Side-chain replacements in a minibinder against an RNase III domain-containing protein

The target is an RNase III domain-containing protein from Teratosphaeriaceae.

Target sequence: MPNKLGHAKSLIQDLAGYRFKDENLLLDALDTTGLRIQQSNQRLALLGDAILKFIILDEWYPTGTPKGAGNEHVSRIGSNANLAAAARLHGIEACVLTNPGHRGPVSQATLSTTVEAIIGAVYLDSEKDVDAVHTFMEALGLTVPGTGL

Starting binder sequence: SRERARRAVLRKLIRAVARGRRLIVAIREAIRSGRRSEYEFFAQNYDRIARFARRVRREDRHWLRDDGEIRAQYYELRRLLREVKALLARLERQ

Backbone model:
């Protein structure tokens, strides 16, 4: 089997220029099995969800648009469908550690949780560098709409 | 410098072409798998690339006229955007 951790490291470096210091954080974010970590990547995902919302709102606030627009950005960008689509588009699905018996595509919910977990991992590994997380989210297309590439 | 500006435009076009190709693959898979819920994500990606292409047409017209590499990438991007648009219509109708 390909080295999924090594693939993920390369993918994240190529995508966003981020290089993990603690590879175990990235491994934990990718591990959905529950075999190494009782709650799988769920704790990292909970943290990542909060950081995701913070960065979306941080981008939104200078736009001067009403509160409802900010809420809509958070809801849409952070939705399971949106996060899973970003994961599929950018090759994160291939990096997910699944149970040995798993066959076929990784579920939408699992991909969504994994994106959030990776965000949490970048946040912790970068020593809470919000700009590093923002750059990663931009690379995945997880930012408030603006100018293109 | 003029050459630095040229290379910057070319690099952005090459990246946009690569993203267009990935979008085609991803949208086809979404159609096959019945994942209509992902439509908005793909449509937003399409819009970003389409806006970029329009900016190139408007602001880098001299490169499109005078530089064969930039022109080739630009027209490949236009072709990919047409295909992405057709695939988006198919996905939306699910």
């Amino acid at each position: 089997m390909p080295n999924k951790l090594g693939h993920a490291k390369s993918l994240i470096q190529d995508l966003a220029g981020y290089r993990f210091k603690d590879e175990n954080l990235l491994l934990d974010a990718l591990d959905t099995t529950g075999l190494r970590i009782q709650q799988s990547n769920q704790r990292l995902a909970l943290l990542g969800d909060a950081i995701l919302k913070f960065i979306i709102l941080d981008e939104w606030y200078p736009t001067g648009t009403p509160k409802g627009a900010g809420n809509e950005h958070v809801s849409r960008i952070g939705s399971n469908a949106n996060l899973a689509a970003a994961a599929r588009l950018h090759g994160i699905e291939a990096c997910v550690l699944t149970n040995p018996g798993h066959r076929g595509p990784v579920s939408q919910a699992t991909l969504s949780t994994t994106v959030e977990a990776i965000i949490g991992a970048v946040y912790l590994d970068s020593e809470k560098d919000v700009d590093a997380v923002h750059t990663f989210m931009e690379a995945l297309g997880l930012t408030v709409p603006g100018t293109g590439l | 410098s003029r050459e630095r500006a040229r290379r910057a435009v070319l690099r952005k076009l090459i990246r946009a072409v690569a993203r267009g190709r990935r979008l085609i693959v991803a949208i086809r898979e979404a159609i096959r798998s019945g994942r209509r819920s992902e439509y908005e994500f793909f449509a937003q990606n399409y819009d970003r690339i389409a806006r970029f292409a329009r900016r190139v047409r408007r602001e880098d017209r001299h490169w499109l006229r005078d530089d064969g590499e930039i022109r080739a990438q630009y027209y490949e991007l236009r072709r990919l955007l047409r295909e992405v648009k057709a695939l988006l219509a198919r996905l939306e109708r699910q």

All structures and effects described here are computed predictions, and none has been confirmed by experiment.

1. Ser37, in the binder's second helix, hydrogen-bonds to target Gln108. With the starting binder as the reference, what does replacing Ser37 with Asp do? It gives a predicted gain, and this design becomes the reference, on which later replacements are made and judged. Asp37 keeps the hydrogen bond and also rests against target Ala81, so its larger polar side chain probably fits the spot more fully.

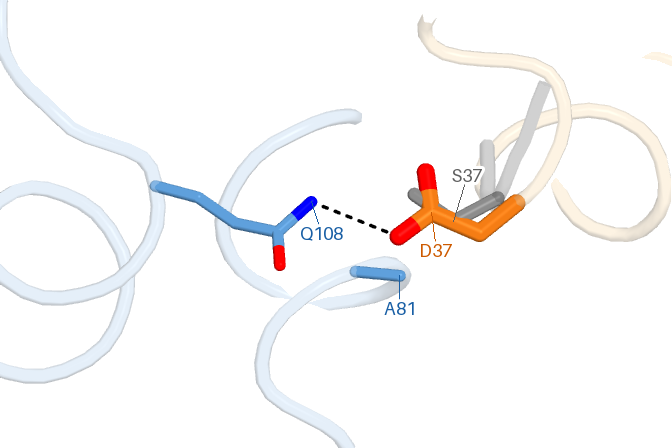
Ser37 to Asp beside target Ala81 and Gln108, with the old side chain gray, the new one orange and target residues blue. Only one of the repeated predictions is pictured each time, with dashes for its possible hydrogen bonds; the discussion ignores those that don't recur across predictions.

2. Arg22, in the binder's first helix, grazes target Leu89 and His90. How does Arg22 to Lys fare? It is predicted to be tolerated, with no real change, and the reference stays. Lysine still brushes Leu89, and exchanging one long, positive side chain for another presumably disturbs little at this marginal contact.

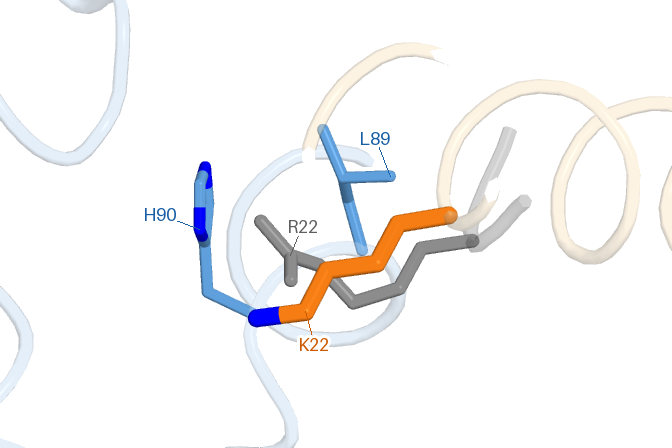
Arg22 to Lys, with target Leu89 and His90.

3. Binder Arg35, in a loop, lies against target Arg88 despite their like charges. What follows from Arg35 to Pro? The predicted loss is large, so arginine is kept. The binder can no longer be placed reliably on the target. Proline removes the charge repulsion, but its rigid ring may distort the loop leading into the second helix.

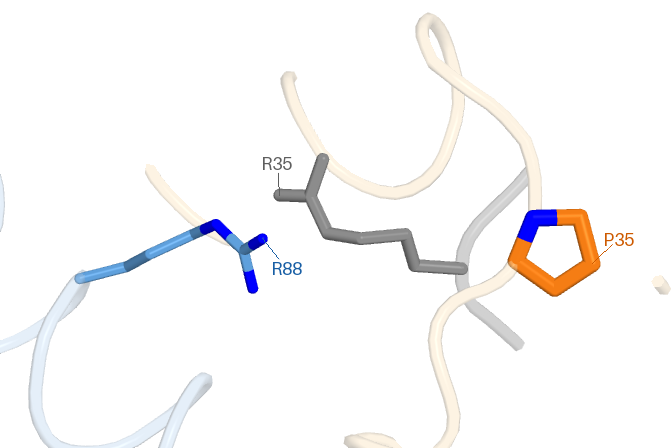
Arg35 to Pro, overlaid on the reference pose near target Arg88.

4. Gln44, in the binder's second helix, hydrogen-bonds to target Arg76. Does Gln44 to Thr matter? The predicted effect is neutral, leaving the reference as it is. The shorter threonine makes no lasting target contact, which suggests that the bond to Arg76 contributes little.

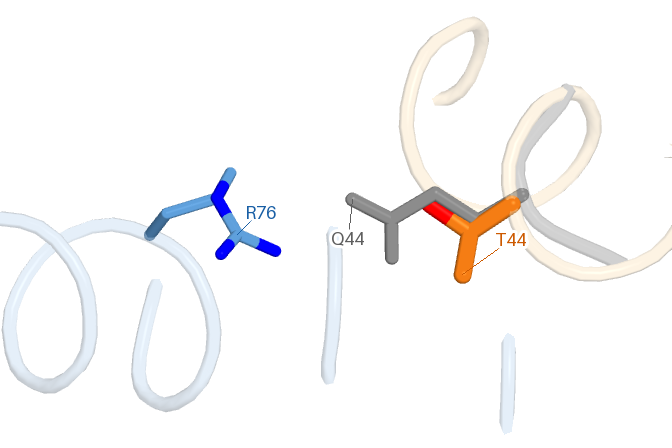
Gln44 to Thr, with target Arg76.

5. One turn further along, binder Arg48 hydrogen-bonds to the backbone of target Gly141. What is the effect of Arg48 to His? Neither gain nor loss is predicted, and the reference stands. Histidine has no steady hold on the target, so this bond also appears dispensable, perhaps because water can satisfy the same groups.

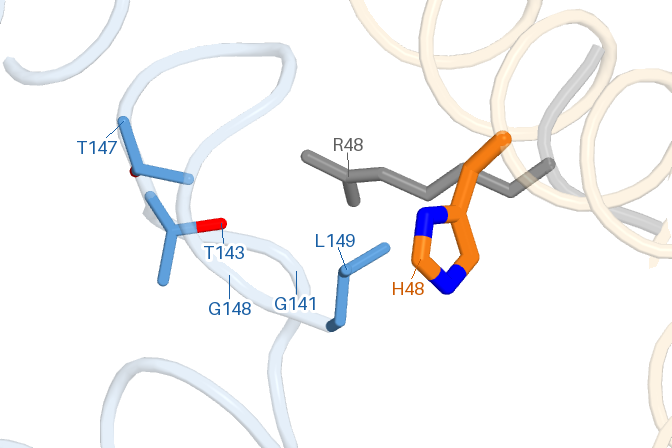
Arg48 to His, with target Gly141, Thr143, Thr147, Gly148 and Leu149.

6. Binder Arg22 remains in light contact with target Leu89 and His90. What happens with Arg22 to Pro? This is predicted to be severely damaging and is set aside. No dependable bound arrangement emerges. Since lysine is tolerated here, the likely cause is the backbone: proline lacks the amide hydrogen that a helix needs and tends to kink it.

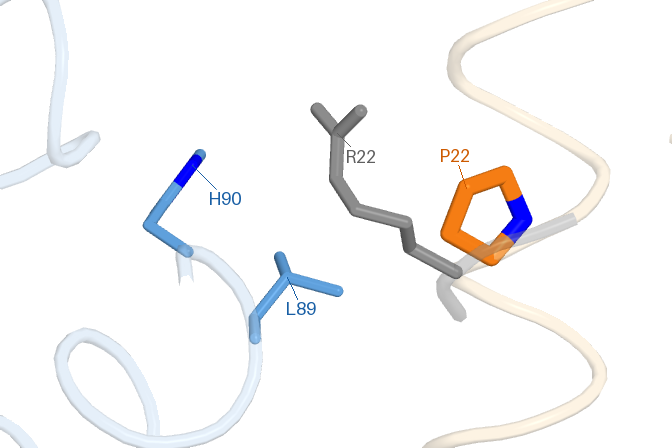
Arg22 to Pro, with target Leu89 and His90.

7. Phe41, in the binder's second helix, lies across Asn82, Ala85, Ala86 and Leu89 of a target helix. How does Phe41 to Ile compare? It brings a large predicted loss, and phenylalanine stays. The binder's position becomes uncertain. Small alanines leave room for a broad ring, and isoleucine, although hydrophobic too, probably lacks the reach and shape to cover them.

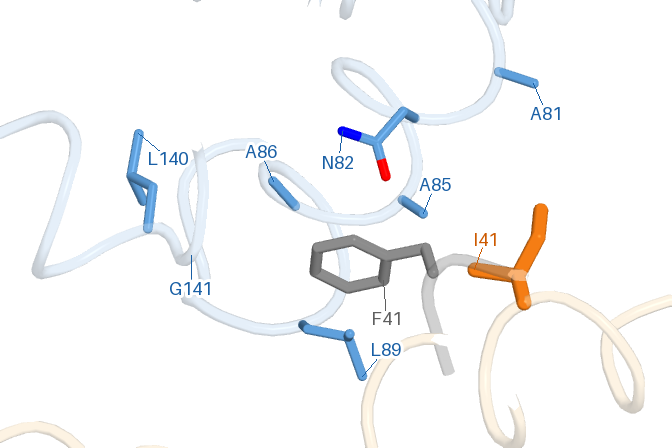
Phe41 to Ile, with target residues including Asn82, Ala85, Ala86 and Leu89.

8. Asn45, on the same face of that binder helix, only just reaches target Leu89. What comes of Asn45 to Gln? The predicted gain is large, making this design the reference. Gln45 hydrogen-bonds to the backbone of Gly141 in a target loop. One extra methylene group apparently carries the amide into bonding range.

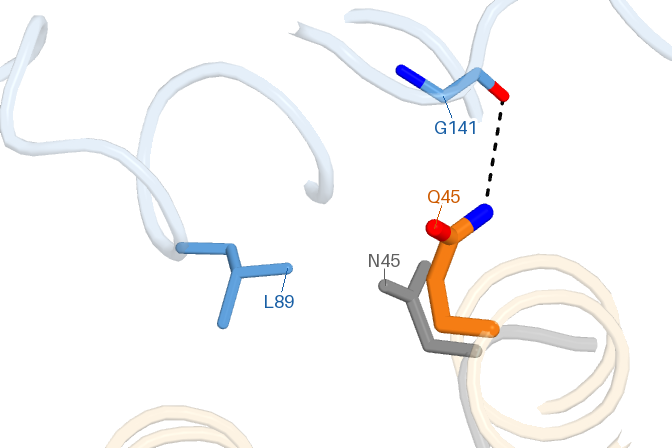
Asn45 to Gln, with target Leu89 and Gly141.

9. With Gln45 present, binder Arg48 merely skims target Gly141. What does Arg48 to His do in this setting? It is predicted to be tolerated, without displacing the reference. Histidine makes no stable target contact, while binder Glu38 gains contact with target Ala81 and binder Phe42 leaves target Ala85. These shifts seem either minor or mutually offsetting.

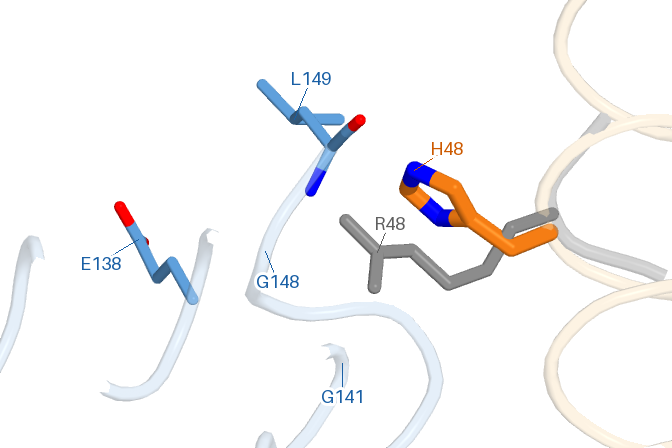
Arg48 to His, with target Glu138, Gly141, Gly148 and Leu149.

10. Binder Asp37 touches target Ala81 and hydrogen-bonds to target Gln108. Where does Asp37 to Val lead? The predicted effect is negative, so aspartate remains. Valine still meets Ala81 but cannot form the hydrogen bond, and binder Phe42 loses contact with target Ala85. That contact also disappears harmlessly in design 9, making the missing bond the likelier cause.

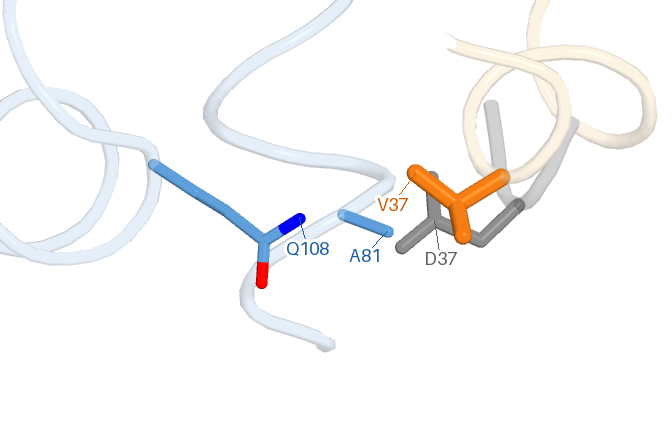
Asp37 to Val, with target Ala81 and Gln108.

11. Phe42, in the binder's second helix, sits against target Ala85. What results from Phe42 to Trp? A large loss is predicted, and the replacement is dropped. Tryptophan reaches both Ala85 and Leu89 on the target, but binder Gln45 loses its bond to target Gly141. The bulkier ring may shift the interface enough to trade a valuable bond for less useful packing.

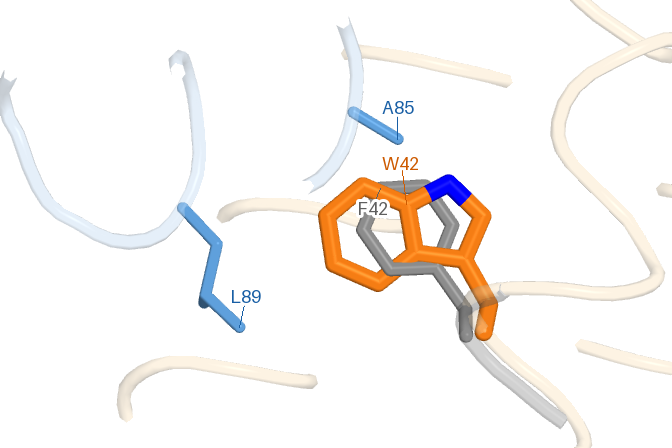
Phe42 to Trp, with target Ala85 and Leu89.

12. Glu38, early in the binder's second helix, leans on target Ala85 and forms a salt bridge with target Arg88. How does Glu38 to Met turn out? The predicted effect is strongly negative, and glutamate is retained. The variant has no trustworthy placement on the target. Methionine offers similar length without charge, which points to the lost salt bridge.

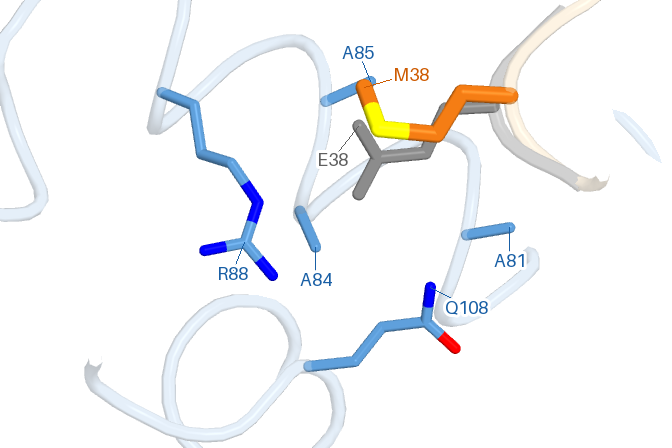
Glu38 to Met, overlaid on the reference pose near target Ala81, Ala84, Ala85, Arg88 and Gln108.

13. Given binder Glu38's contacts with target Ala85 and Arg88, what about Glu38 to Trp? It is predicted to be highly damaging, and the reference is unchanged. The modelled complex is too uncertain to show new contacts. Tryptophan cannot form the salt bridge either, and its bulk may add to the difficulty.

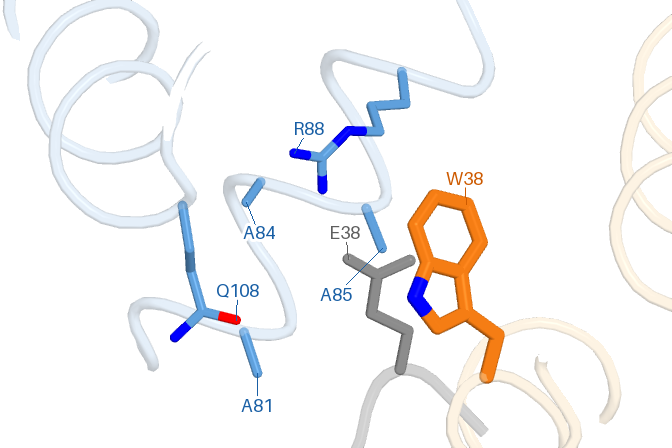
Glu38 to Trp, with target Ala81, Ala84, Ala85, Arg88 and Gln108.

14. At the same binder position, facing target Ala85 and Arg88, what does Glu38 to Tyr bring? The answer is a large predicted loss, so Glu38 stays. Tyrosine contacts target Ala81, Ala84, Ala85 and Arg88, and hydrogen-bonds to Arg88. However, binder Arg35 parts from Arg88, and binder Asp37 loses its bond to target Gln108. Together, the methionine, tryptophan and tyrosine designs suggest that neutral packing cannot substitute for negative charge here.

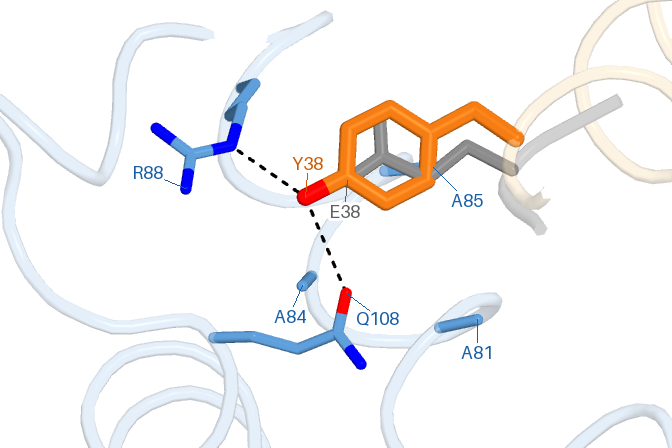
Glu38 to Tyr, with target Ala81, Ala84, Ala85, Arg88 and Gln108.

15. Arg19, in the binder's first helix, hydrogen-bonds to the backbone of target Ala139. How does Arg19 to Leu perform? It is predicted to be advantageous and is carried into the reference. Leu19 settles against target Leu89, and binder Arg48 gains a hydrogen bond to the backbone of target Glu138. A nonpolar partner for Leu89 is plausibly worth more than the flexible arginine's original bond.

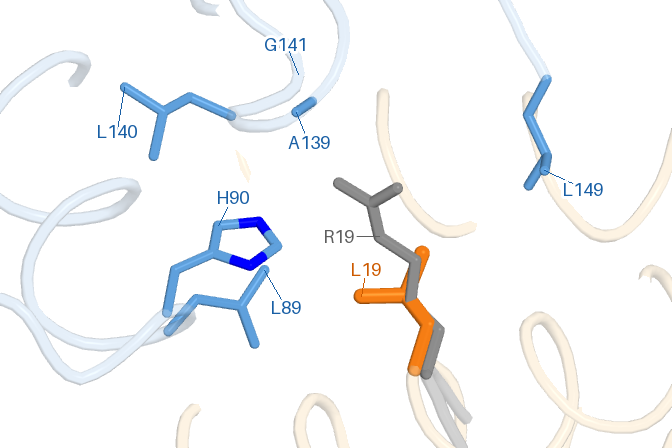
Arg19 to Leu, with target residues including Leu89, His90 and Ala139.

16. Binder Arg48 now bonds to the backbone of target Glu138. What changes with Arg48 to Met? The prediction is about level, so the reference holds. Methionine finds no consistent target partner, and binder Phe42 slips off target Ala85. As with histidine, the result suggests that this position contributes little.

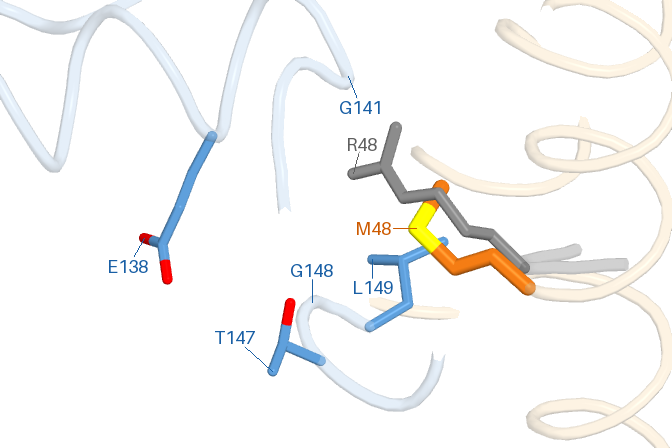
Arg48 to Met, with target Glu138, Gly141, Thr147, Gly148 and Leu149.

17. Binder Arg22 still sits at the fringe of target Leu89 and His90. What does Arg22 to Ile yield? It is predicted to be tolerated, with no gain to carry forward. Isoleucine presses against Leu89, but binder Leu19 loses its own contact there, and binder Phe42 loses target Ala85. The new packing may simply offset what is lost.

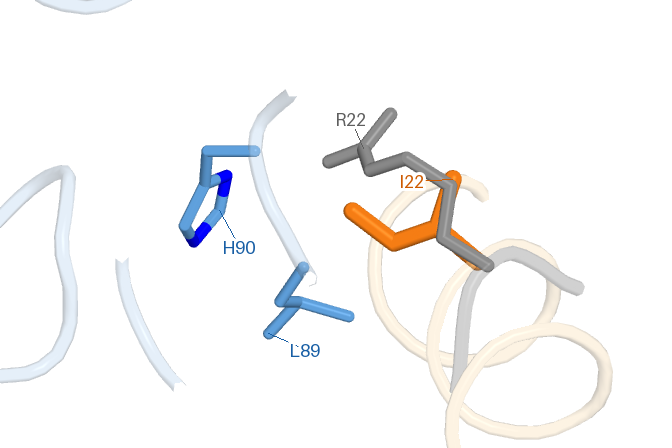
Arg22 to Ile, with target Leu89 and His90.

18. Arg55, late in the binder's second helix, hydrogen-bonds to the backbone of target Leu149. What is the result of Arg55 to Met? The predicted effect is negligible, and arginine is kept. Methionine forms no persistent target contact. Leu149 ends the target chain shown and may be too mobile to offer much anchorage.

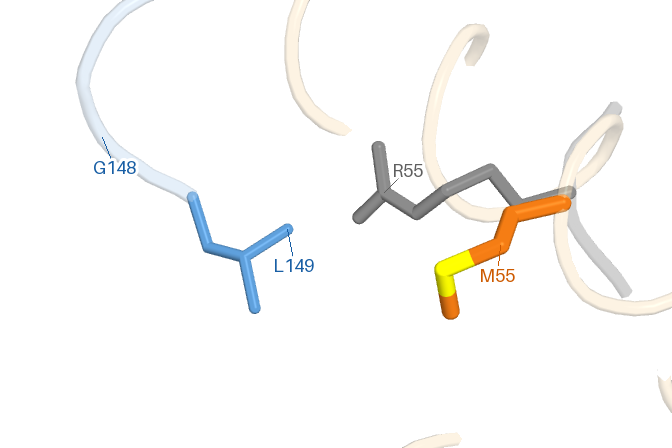
Arg55 to Met, with target Gly148 and Leu149.

Design 15 is the best overall. It combines Ser37 to Asp, Asn45 to Gln and Arg19 to Leu, with a large predicted gain over the start and a confidently modelled interface.

Final binder sequence: SRERARRAVLRKLIRAVALGRRLIVAIREAIRSGRRDEYEFFAQQYDRIARFARRVRREDRHWLRDDGEIRAQYYELRRLLREVKALLARLERQ

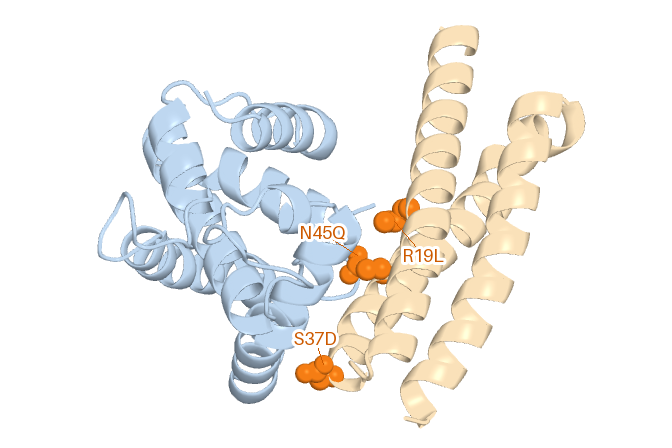
The final complex, with the target pale blue, the binder pale orange and side chains that differ from the start as orange spheres.

The predictions favor a binder that covers the target helix around Ala85 and Leu89 with well-fitted nonpolar side chains. Binder Phe41 lies at the center, with Phe42 beside it, and leucine is preferred to arginine at position 19. Binder Leu23 and Ala26 also meet target Leu89, though neither is varied here.

Around this patch, the favored binder residues are polar: Glu38 to pair with target Arg88, Asp37 to touch target Ala81 while bonding to target Gln108, and Gln45 to reach the backbone of target Gly141. Binder positions 44, 48 and 55 tolerate losing their hydrogen bonds, and position 22 accepts lysine or isoleucine. The predictions disfavor proline at binder positions 22 and 35, uncharged replacements at 38, valine at 37, isoleucine at 41 and tryptophan at 42.